The target is a nucleotidyltransferase-like protein from Betaproteobacteria.

Target sequence: MTEFHTLYLPEKYAEQVRDLLQKHIPEAEVWAYGSRVRGDFYDASDLDLVARFPSTKKRDVFRLCAMAEAFQESNLPIIVQIIDWDGIPNSFREEILAKYVVVQKGAGDAMD

Starting minibinder sequence: NKEKEIKKLREIKKKLYKMQQGILKIIFILDEFIDEHDDDDDEEIKELIRIIISMLMELFEILHKLRRYIERALAERQ

Here is the predicted structure of the unmutated complex.
């Protein structure tokens, strides 16, 4: 098992999230963090995602906007927020590194 | 009461999310403007735009922290 943390999200929603990520940003490694990983979530808790792109092109913001729109247009009953790893402060990165689950491996050339 | 408070907190969380989505769209447009005028000598306006992008990123972060606070508040009431 490559993950040692649990993502607290019904499998039907997790599958929809993975399908949308693969369709829109298949090259990105995507991690889940926040309450659905820590275990202090509620039914309506957001799903917090961070995307790590294999290259740091300025177009990453555009791709995240398109991805966020795809989640908003889906029939998912929860808010899915996705942010760019490269665009957040180090303190935020350290919070995420403390506990996360890999949702999508991406292209693999930027693997840990 | 508790149910009214939960409903209000959920509404606030949704509005903060909508603000964050709007911020990302604005940042995208501003990034595109800078890219399209890379050859332009008007560095003064481009510098102002970069400052605005930096401020929008900070606002996005503050809104994220507030949504996390609201998530904890909702969890405590459930």
């Amino acid at each position: 098992m490559t993950e040692f943390h649990t993502l607290y999200l019904p499998e039907k929603y997790a599958e929809q999230v993975r399908d949308l990520l693969q369709k829109h940003i298949p090259e990105a490694e995507v991690w889940a963090y926040g309450s659905r990983v820590r275990g202090d979530f509620y039914d309506a808790s957001d799903l917090d995602l961070v995307a790590r792109f294999p290259s740091t092109k300025k177009r990453d913001v555009f791709r995240l906007c398109a991805m966020a729109e795809a989640f908003q247009e889906s029939n998912l009953p929860i808010i899915v927020q996705i942010i760019d790893w490269d665009g957040i402060p180090n303190s935020f990165r350290e919070e995420i590194l403390a506990k996360y689950v890999v949702v999508q491996k991406g292209a693999g050339d930027a693997m840990d | 009461n508790k149910e009214k408070e939960i409903k209000k907190l959920r509404e606030i969380k949704k509005k903060l999310y909508k603000m964050q989505q709007g911020i990302l769209k604005i940042i995208f447009i501003l990034d595109e403007f800078i890219d399209e005028h890379d050859d332009d000598d008007d560095e003064e306006i481009k510098e102002l735009i970069r400052i605005i992008i930096s401020m929008l990123m900070e606002l996005f972060e503050i809104l994220h922290k507030l949504r996390r606070y609201i998530e904890r508040a909702l969890a405590e009431r459930q």

All structures and changes in binding described here are computational predictions, not measurements.

Round 1 introduces Q20I/R68E, and the modelled interface improves. The starting binder cannot be placed reliably on the target, whereas this variant takes up a defined position. Ile20, in the binder's first helix, only grazes target Gln81, and Glu68, in its second helix, only brushes target Arg38. Such light contacts do not explain the gain, and neither edit can be credited alone. The variant becomes the working design.

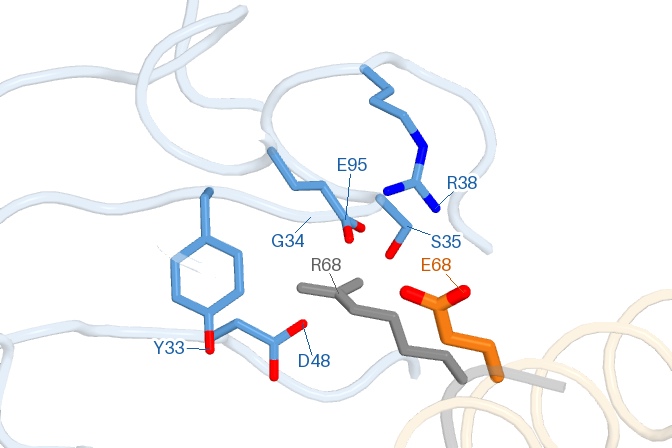
R68E near target residues including Tyr33, Arg38 and Glu95, with the old side chain gray, the new one orange and target residues blue. Throughout, dashed lines are the polar contacts of just the one model drawn; only those that persist from model to model count as bonds in the text.

In round 2, F60D/Q78Y is computed to be unfavorable. Binder Phe60 rests against target Ile88, Pro89 and Phe92, and the binder's terminal Gln78 against target Tyr42. The variant has no dependable placement and is dropped. Putting a carboxylate on a nonpolar patch is a plausible cause, since it would shed water without gaining a polar partner.

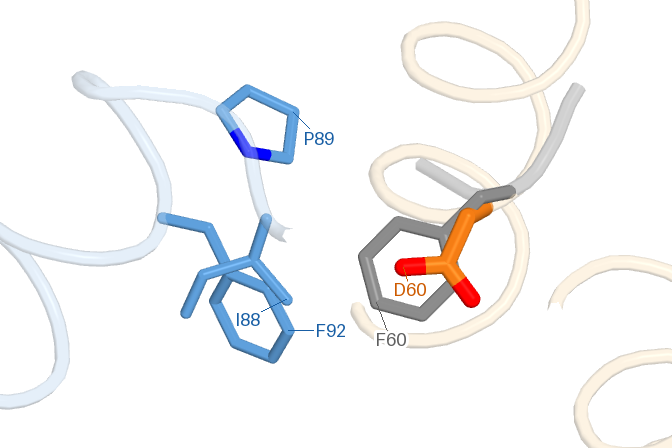
F60D beside target Ile88, Pro89 and Phe92.

Round 3 tests I20H/F28I, which underperforms the working design in silico. Binder Ile20 makes only marginal contact, but Phe28, further along helix 1, lies against target Arg59, Asp60 and Val61. Isoleucine may cover this surface less well than a broad ring, although the variant yields no credible complex in which to check this.

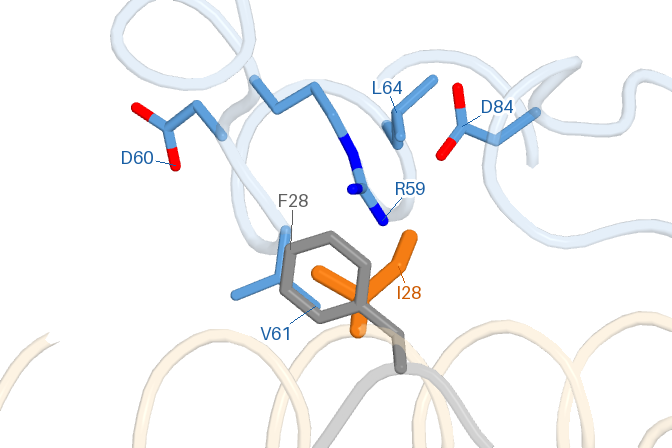
F28I with target Arg59, Asp60, Val61 and Leu64.

K25R/L74F, in round 4, is predicted to be deleterious. Binder Lys25 leans on target Val61 and Cys65, and binder Leu74 on target Tyr42. The edits preserve charge and hydrophobicity, respectively, yet the binding mode becomes uncertain. Added bulk may be responsible, but the contacts give no clear explanation.

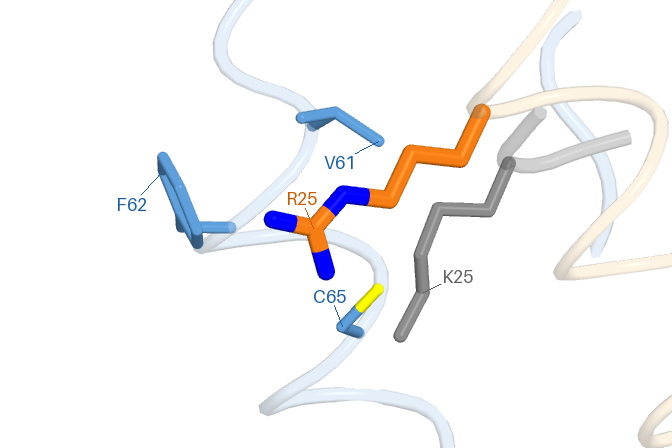
K25R alongside target Val61, Phe62 and Cys65.

With R67L/E71N in round 5, the modelled interface deteriorates sharply. In binder helix 2, Arg67 forms salt bridges with target Asp46 and Asp48. Binder Glu71 hydrogen-bonds to target Tyr42 and the Asp46 backbone, despite that aspartate's like charge. Leucine cannot pair with carboxylates, and asparagine has less reach than glutamate; either change could explain why the variant no longer docks convincingly.

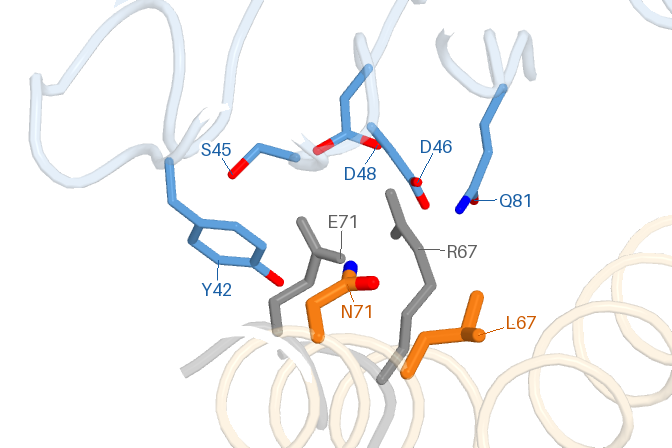
R67L/E71N among target Tyr42, Ser45, Asp46 and Asp48.

Round 6 makes the single edit H64Y, which is predicted to be beneficial. Binder His64, in helix 2, touches target Phe92. Tyrosine keeps that contact, adds packing against target Tyr33 and hydrogen-bonds to target Asp48. The gain belongs to this edit, probably because a larger ring tipped with a hydroxyl suits a site where aromatic and charged residues meet. Tyr64 enters the working design.

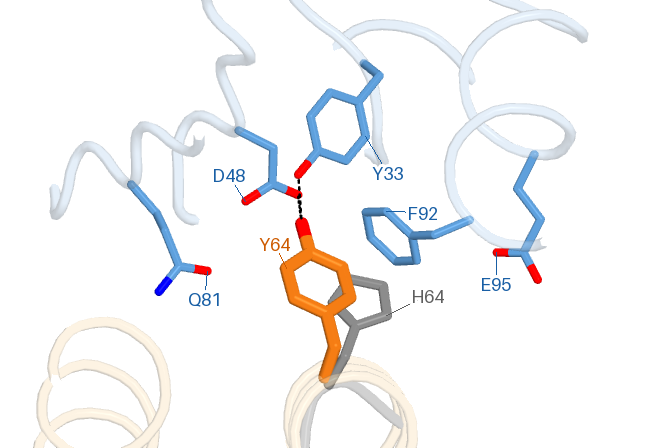
H64Y with target Tyr33, Asp48 and Phe92.

In round 7, Y17F/E71L is computed to be strongly unfavorable. Binder Tyr17 hydrogen-bonds to target Gln72 and also lies against Ile79 and Gln81. Phenylalanine lacks its hydroxyl, while leucine cannot reproduce the hydrogen bonds from binder Glu71 to the target's Tyr42 and Asp46. The variant's position is unresolved, and lost polar bonding at either site may contribute.

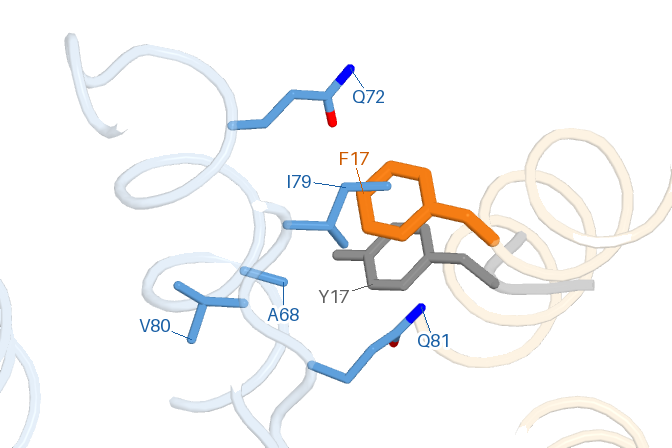
Y17F near target Gln72, Ile79 and Gln81.

The round 8 variant, Q21H/F28Y, underperforms by a wide margin in silico. Binder Gln21 hydrogen-bonds to the backbone of target Ile82, a geometry that histidine may not match. Tyrosine adds a hydroxyl where binder Phe28 meets target Arg59, Asp60 and Val61. Without a trustworthy complex for the variant, the cause remains open.

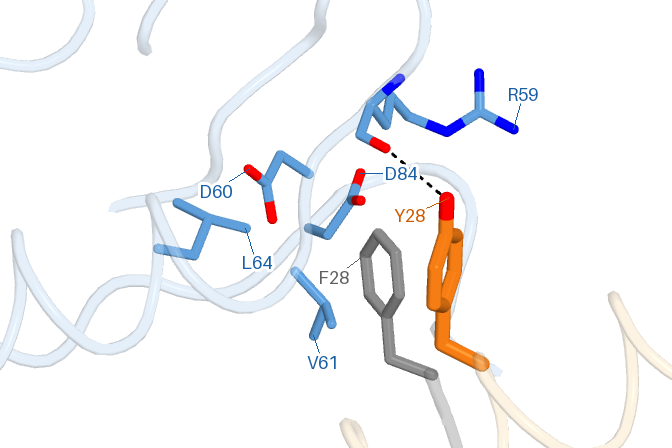
F28Y beside target Arg59, Asp60, Val61 and Asp84.

Round 9 brings Y17R/L24G, and the modelled interface deteriorates greatly. Binder Arg17 gains a salt bridge to target Asp46 and a backbone hydrogen bond to Gln81, but Gly24 gives up leucine's packing against target Ile83. Among other rearrangements, binder Glu71 loses its hydrogen bonds. Glycine removes a nonpolar side chain and tends to destabilize helices, which may outweigh the new ion pair. The working design is unchanged.

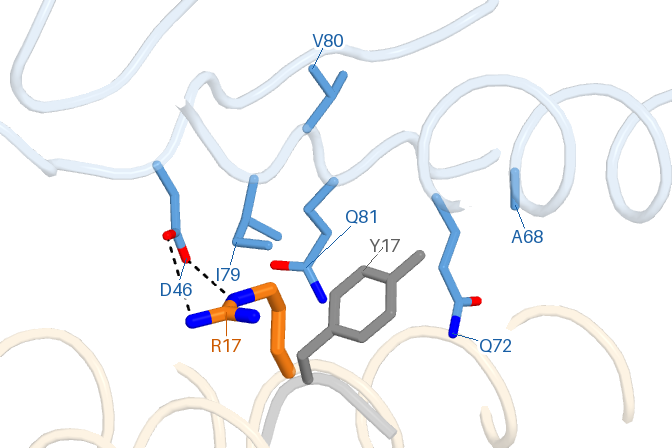
Y17R with target Asp46, Gln72, Ile79 and Gln81.

In round 10, Y17S/E68R outperforms the working design in silico. Binder Ser17 trades tyrosine's contacts for a hydrogen bond to target Asp46 and a backbone hydrogen bond to Gln81. Binder Glu68, by now salt-bridged to target Arg38, reverts to arginine, which pairs with target Glu95 while lying against the like-charged Arg38. The binder also shifts, bringing its Phe28 onto target Leu64 and Cys65 and breaking the bond from its Gln21 to target Ile82. The benefit may reflect this reseating as much as either local change. Both edits are carried forward.

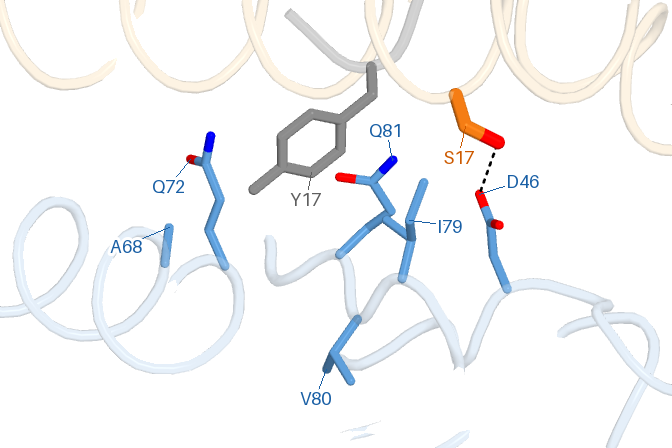
Y17S near target Asp46, Gln72, Ile79 and Gln81.

F28W/L74Y, tested in round 11, is computed to be unfavorable. Binder Trp28 retains target Leu64 and Cys65 and adds Val61, while binder Tyr74 stays on target Tyr42. However, binder Lys13, Asp31 and Ala75 lose their packing against target Tyr42, Val61 and Phe41, respectively. The larger rings may displace their neighbors' contacts, and neither is kept.

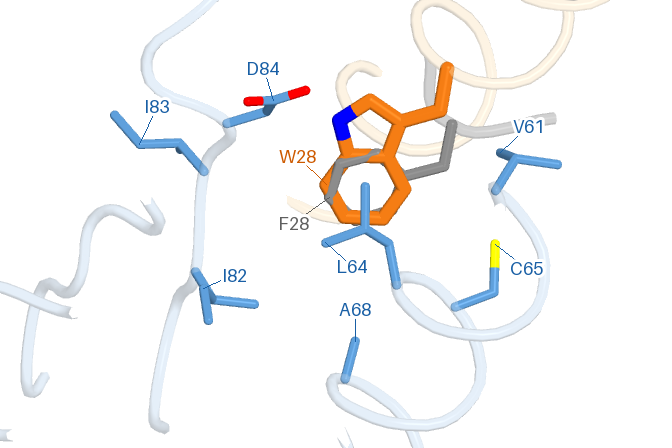
F28W alongside target Val61, Leu64 and Cys65.

Round 12 tests R67N/Q78W, which is predicted to be highly deleterious. Short, neutral asparagine cannot replace the salt bridges from binder Arg67 to target Asp46 and Asp48, and tryptophan enlarges the binder's terminal residue next to target Tyr42. No reliable arrangement emerges. The lost charge is a likely contributor, as in round 5, although it is not isolated.

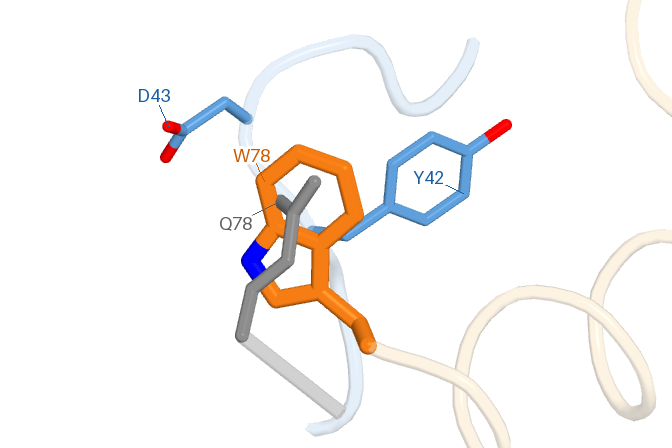
Q78W beside target Tyr42 and Asp43.

With F28D/R67T in round 13, the modelled interface deteriorates severely. Aspartate puts a charge where binder Phe28 covers the nonpolar target residues Leu64 and Cys65, and threonine removes the cation facing target Asp46 and Asp48. Either mismatch could account for the absence of a well-defined complex.

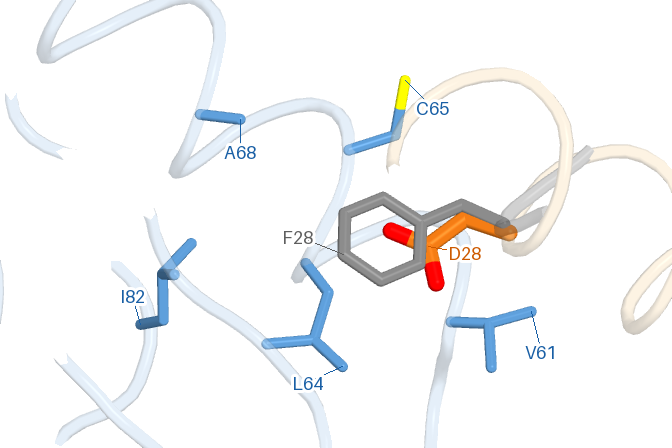
F28D, laid onto the working design's pose, with target Val61, Leu64 and Cys65.

In round 14, E32N/E61F is computed to be favorable. Both binder glutamates sit against nonpolar target residues, Glu32 on Val61 and Phe62, and Glu61 on Pro89 and Phe92. Afterward, binder Asn32 only skims its patch, Phe61 rests on target Phe92, and binder Phe28 also reaches target Val61, although binder Gln78 leaves target Tyr42. Removing charge from hydrophobic surfaces while supplying an aromatic partner plausibly helps. The two edits join the working design together.

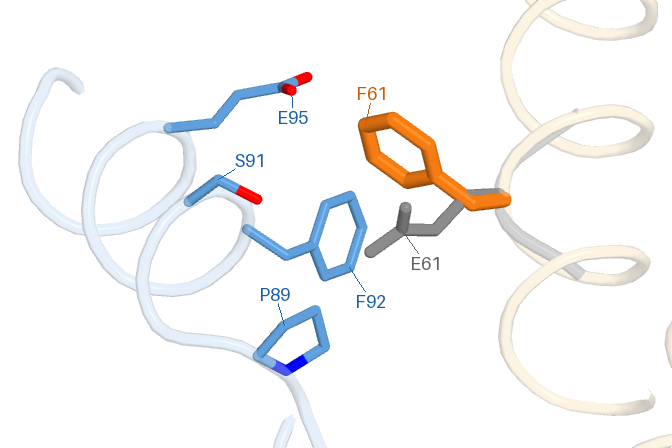
E61F near target Pro89, Ser91, Phe92 and Glu95.

The round 15 pair, D31R/E71Q, underperforms markedly in silico. Binder residue 31 leaves target Val61 and hydrogen-bonds to the backbone of target Gly87. Binder Gln71 keeps contact with target Tyr42 and the Asp46 backbone but loses the hydrogen bond to Ser35 and the packing against Ser45. Binder Arg10 also disengages from target Tyr42 and Asp43. Any relief of charge repulsion near target Asp46 apparently fails to offset these losses.

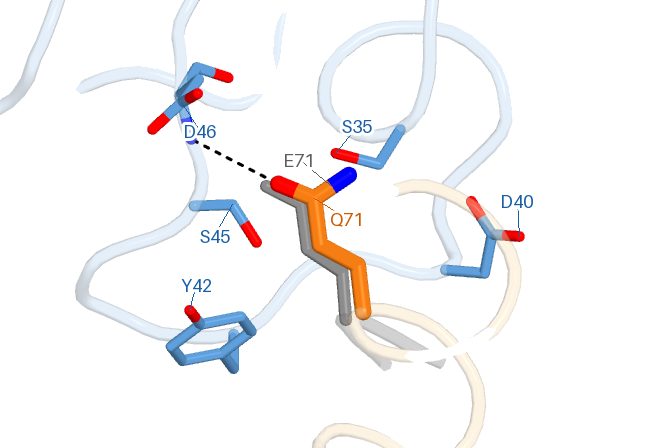
E71Q among target Ser35, Tyr42, Ser45 and Asp46.

Round 16 introduces D35N/F61N, predicted to be strongly deleterious. Binder Asp35 forms a salt bridge with target Arg59, and binder Phe61 lies against target Phe92, whereas the asparagines make only glancing contacts. Binder Arg10 again loses its partners, and new contacts elsewhere do not compensate. Small neutral amides seem to be poor substitutes for an ion pair and ring packing, though their separate costs are unknown.

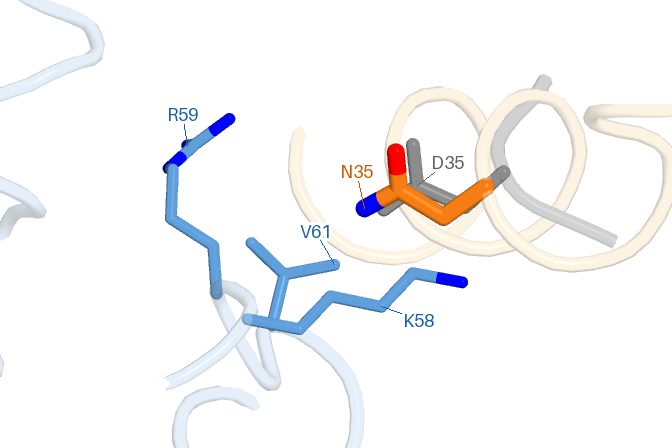
D35N with target Lys58, Arg59 and Val61.

S17H/R68E, in round 17, is computed to be highly unfavorable. Histidine may fit poorly where binder Ser17 bonds to target Asp46 and Gln81, and glutamate cannot keep binder Arg68's salt bridge to target Glu95. The variant has no clear binding mode. Earlier working designs carry both a large residue 17 and Glu68, so these preferences probably depend on the rest of the sequence and on how the binder sits.

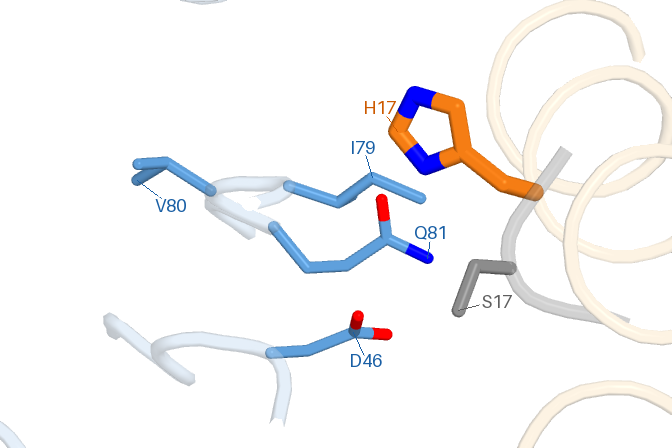
S17H beside target Asp46, Ile79, Val80 and Gln81.

The best design overall is that of round 14, which far outperforms the start in silico and has a confidently predicted interface. It carries Y17S/Q20I/E32N/E61F/H64Y, with position 68 restored to its original arginine.

Final sequence: NKEKEIKKLREIKKKLSKMIQGILKIIFILDNFIDEHDDDDDEEIKELIRIIISMLMELFFILYKLRRYIERALAERQ

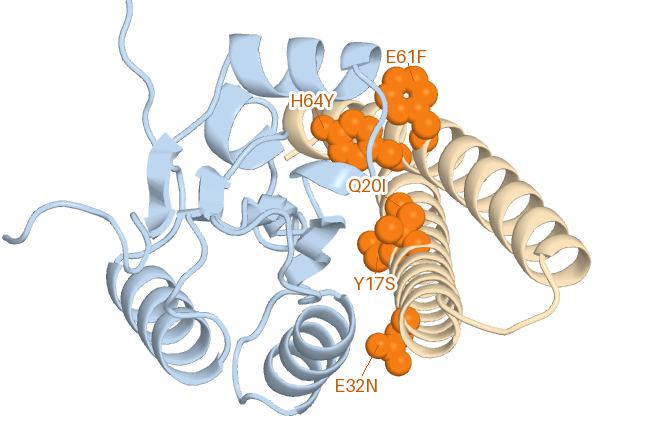
The final complex, with the target pale blue, the binder pale orange and side chains that differ from the start as orange spheres.

The predictions favor a binder that meets the target's acidic residues with cations and hydrogen-bonding groups. Binder Arg67 pairs with target Asp46 and Asp48, and binder Lys13 and Ser17 also engage Asp46. Binder Arg10, Arg68 and Arg72 pair with target Asp43, Glu95 and Asp40, respectively. Acids have their places too: binder Asp35 faces target Arg59, and binder Glu71 hydrogen-bonds to target Ser35 and the Asp46 backbone.

On the nonpolar surfaces, the predictions favor binder Phe28 against target Val61, Leu64 and Cys65, binder Leu24 and Phe60 against target Ile83, and binder Leu74 against target Tyr42. Binder Phe60, Phe61 and Tyr64 form an aromatic cluster around target Phe92. The predictions disfavor aspartate at binder positions 28 and 60, glycine at 24, asparagine at 61, bulkier side chains at 28 and 74, and every tested replacement of Arg67 or Glu71. Only H64Y is tested alone, so the other preferences are inferred from paired edits and modelled contacts.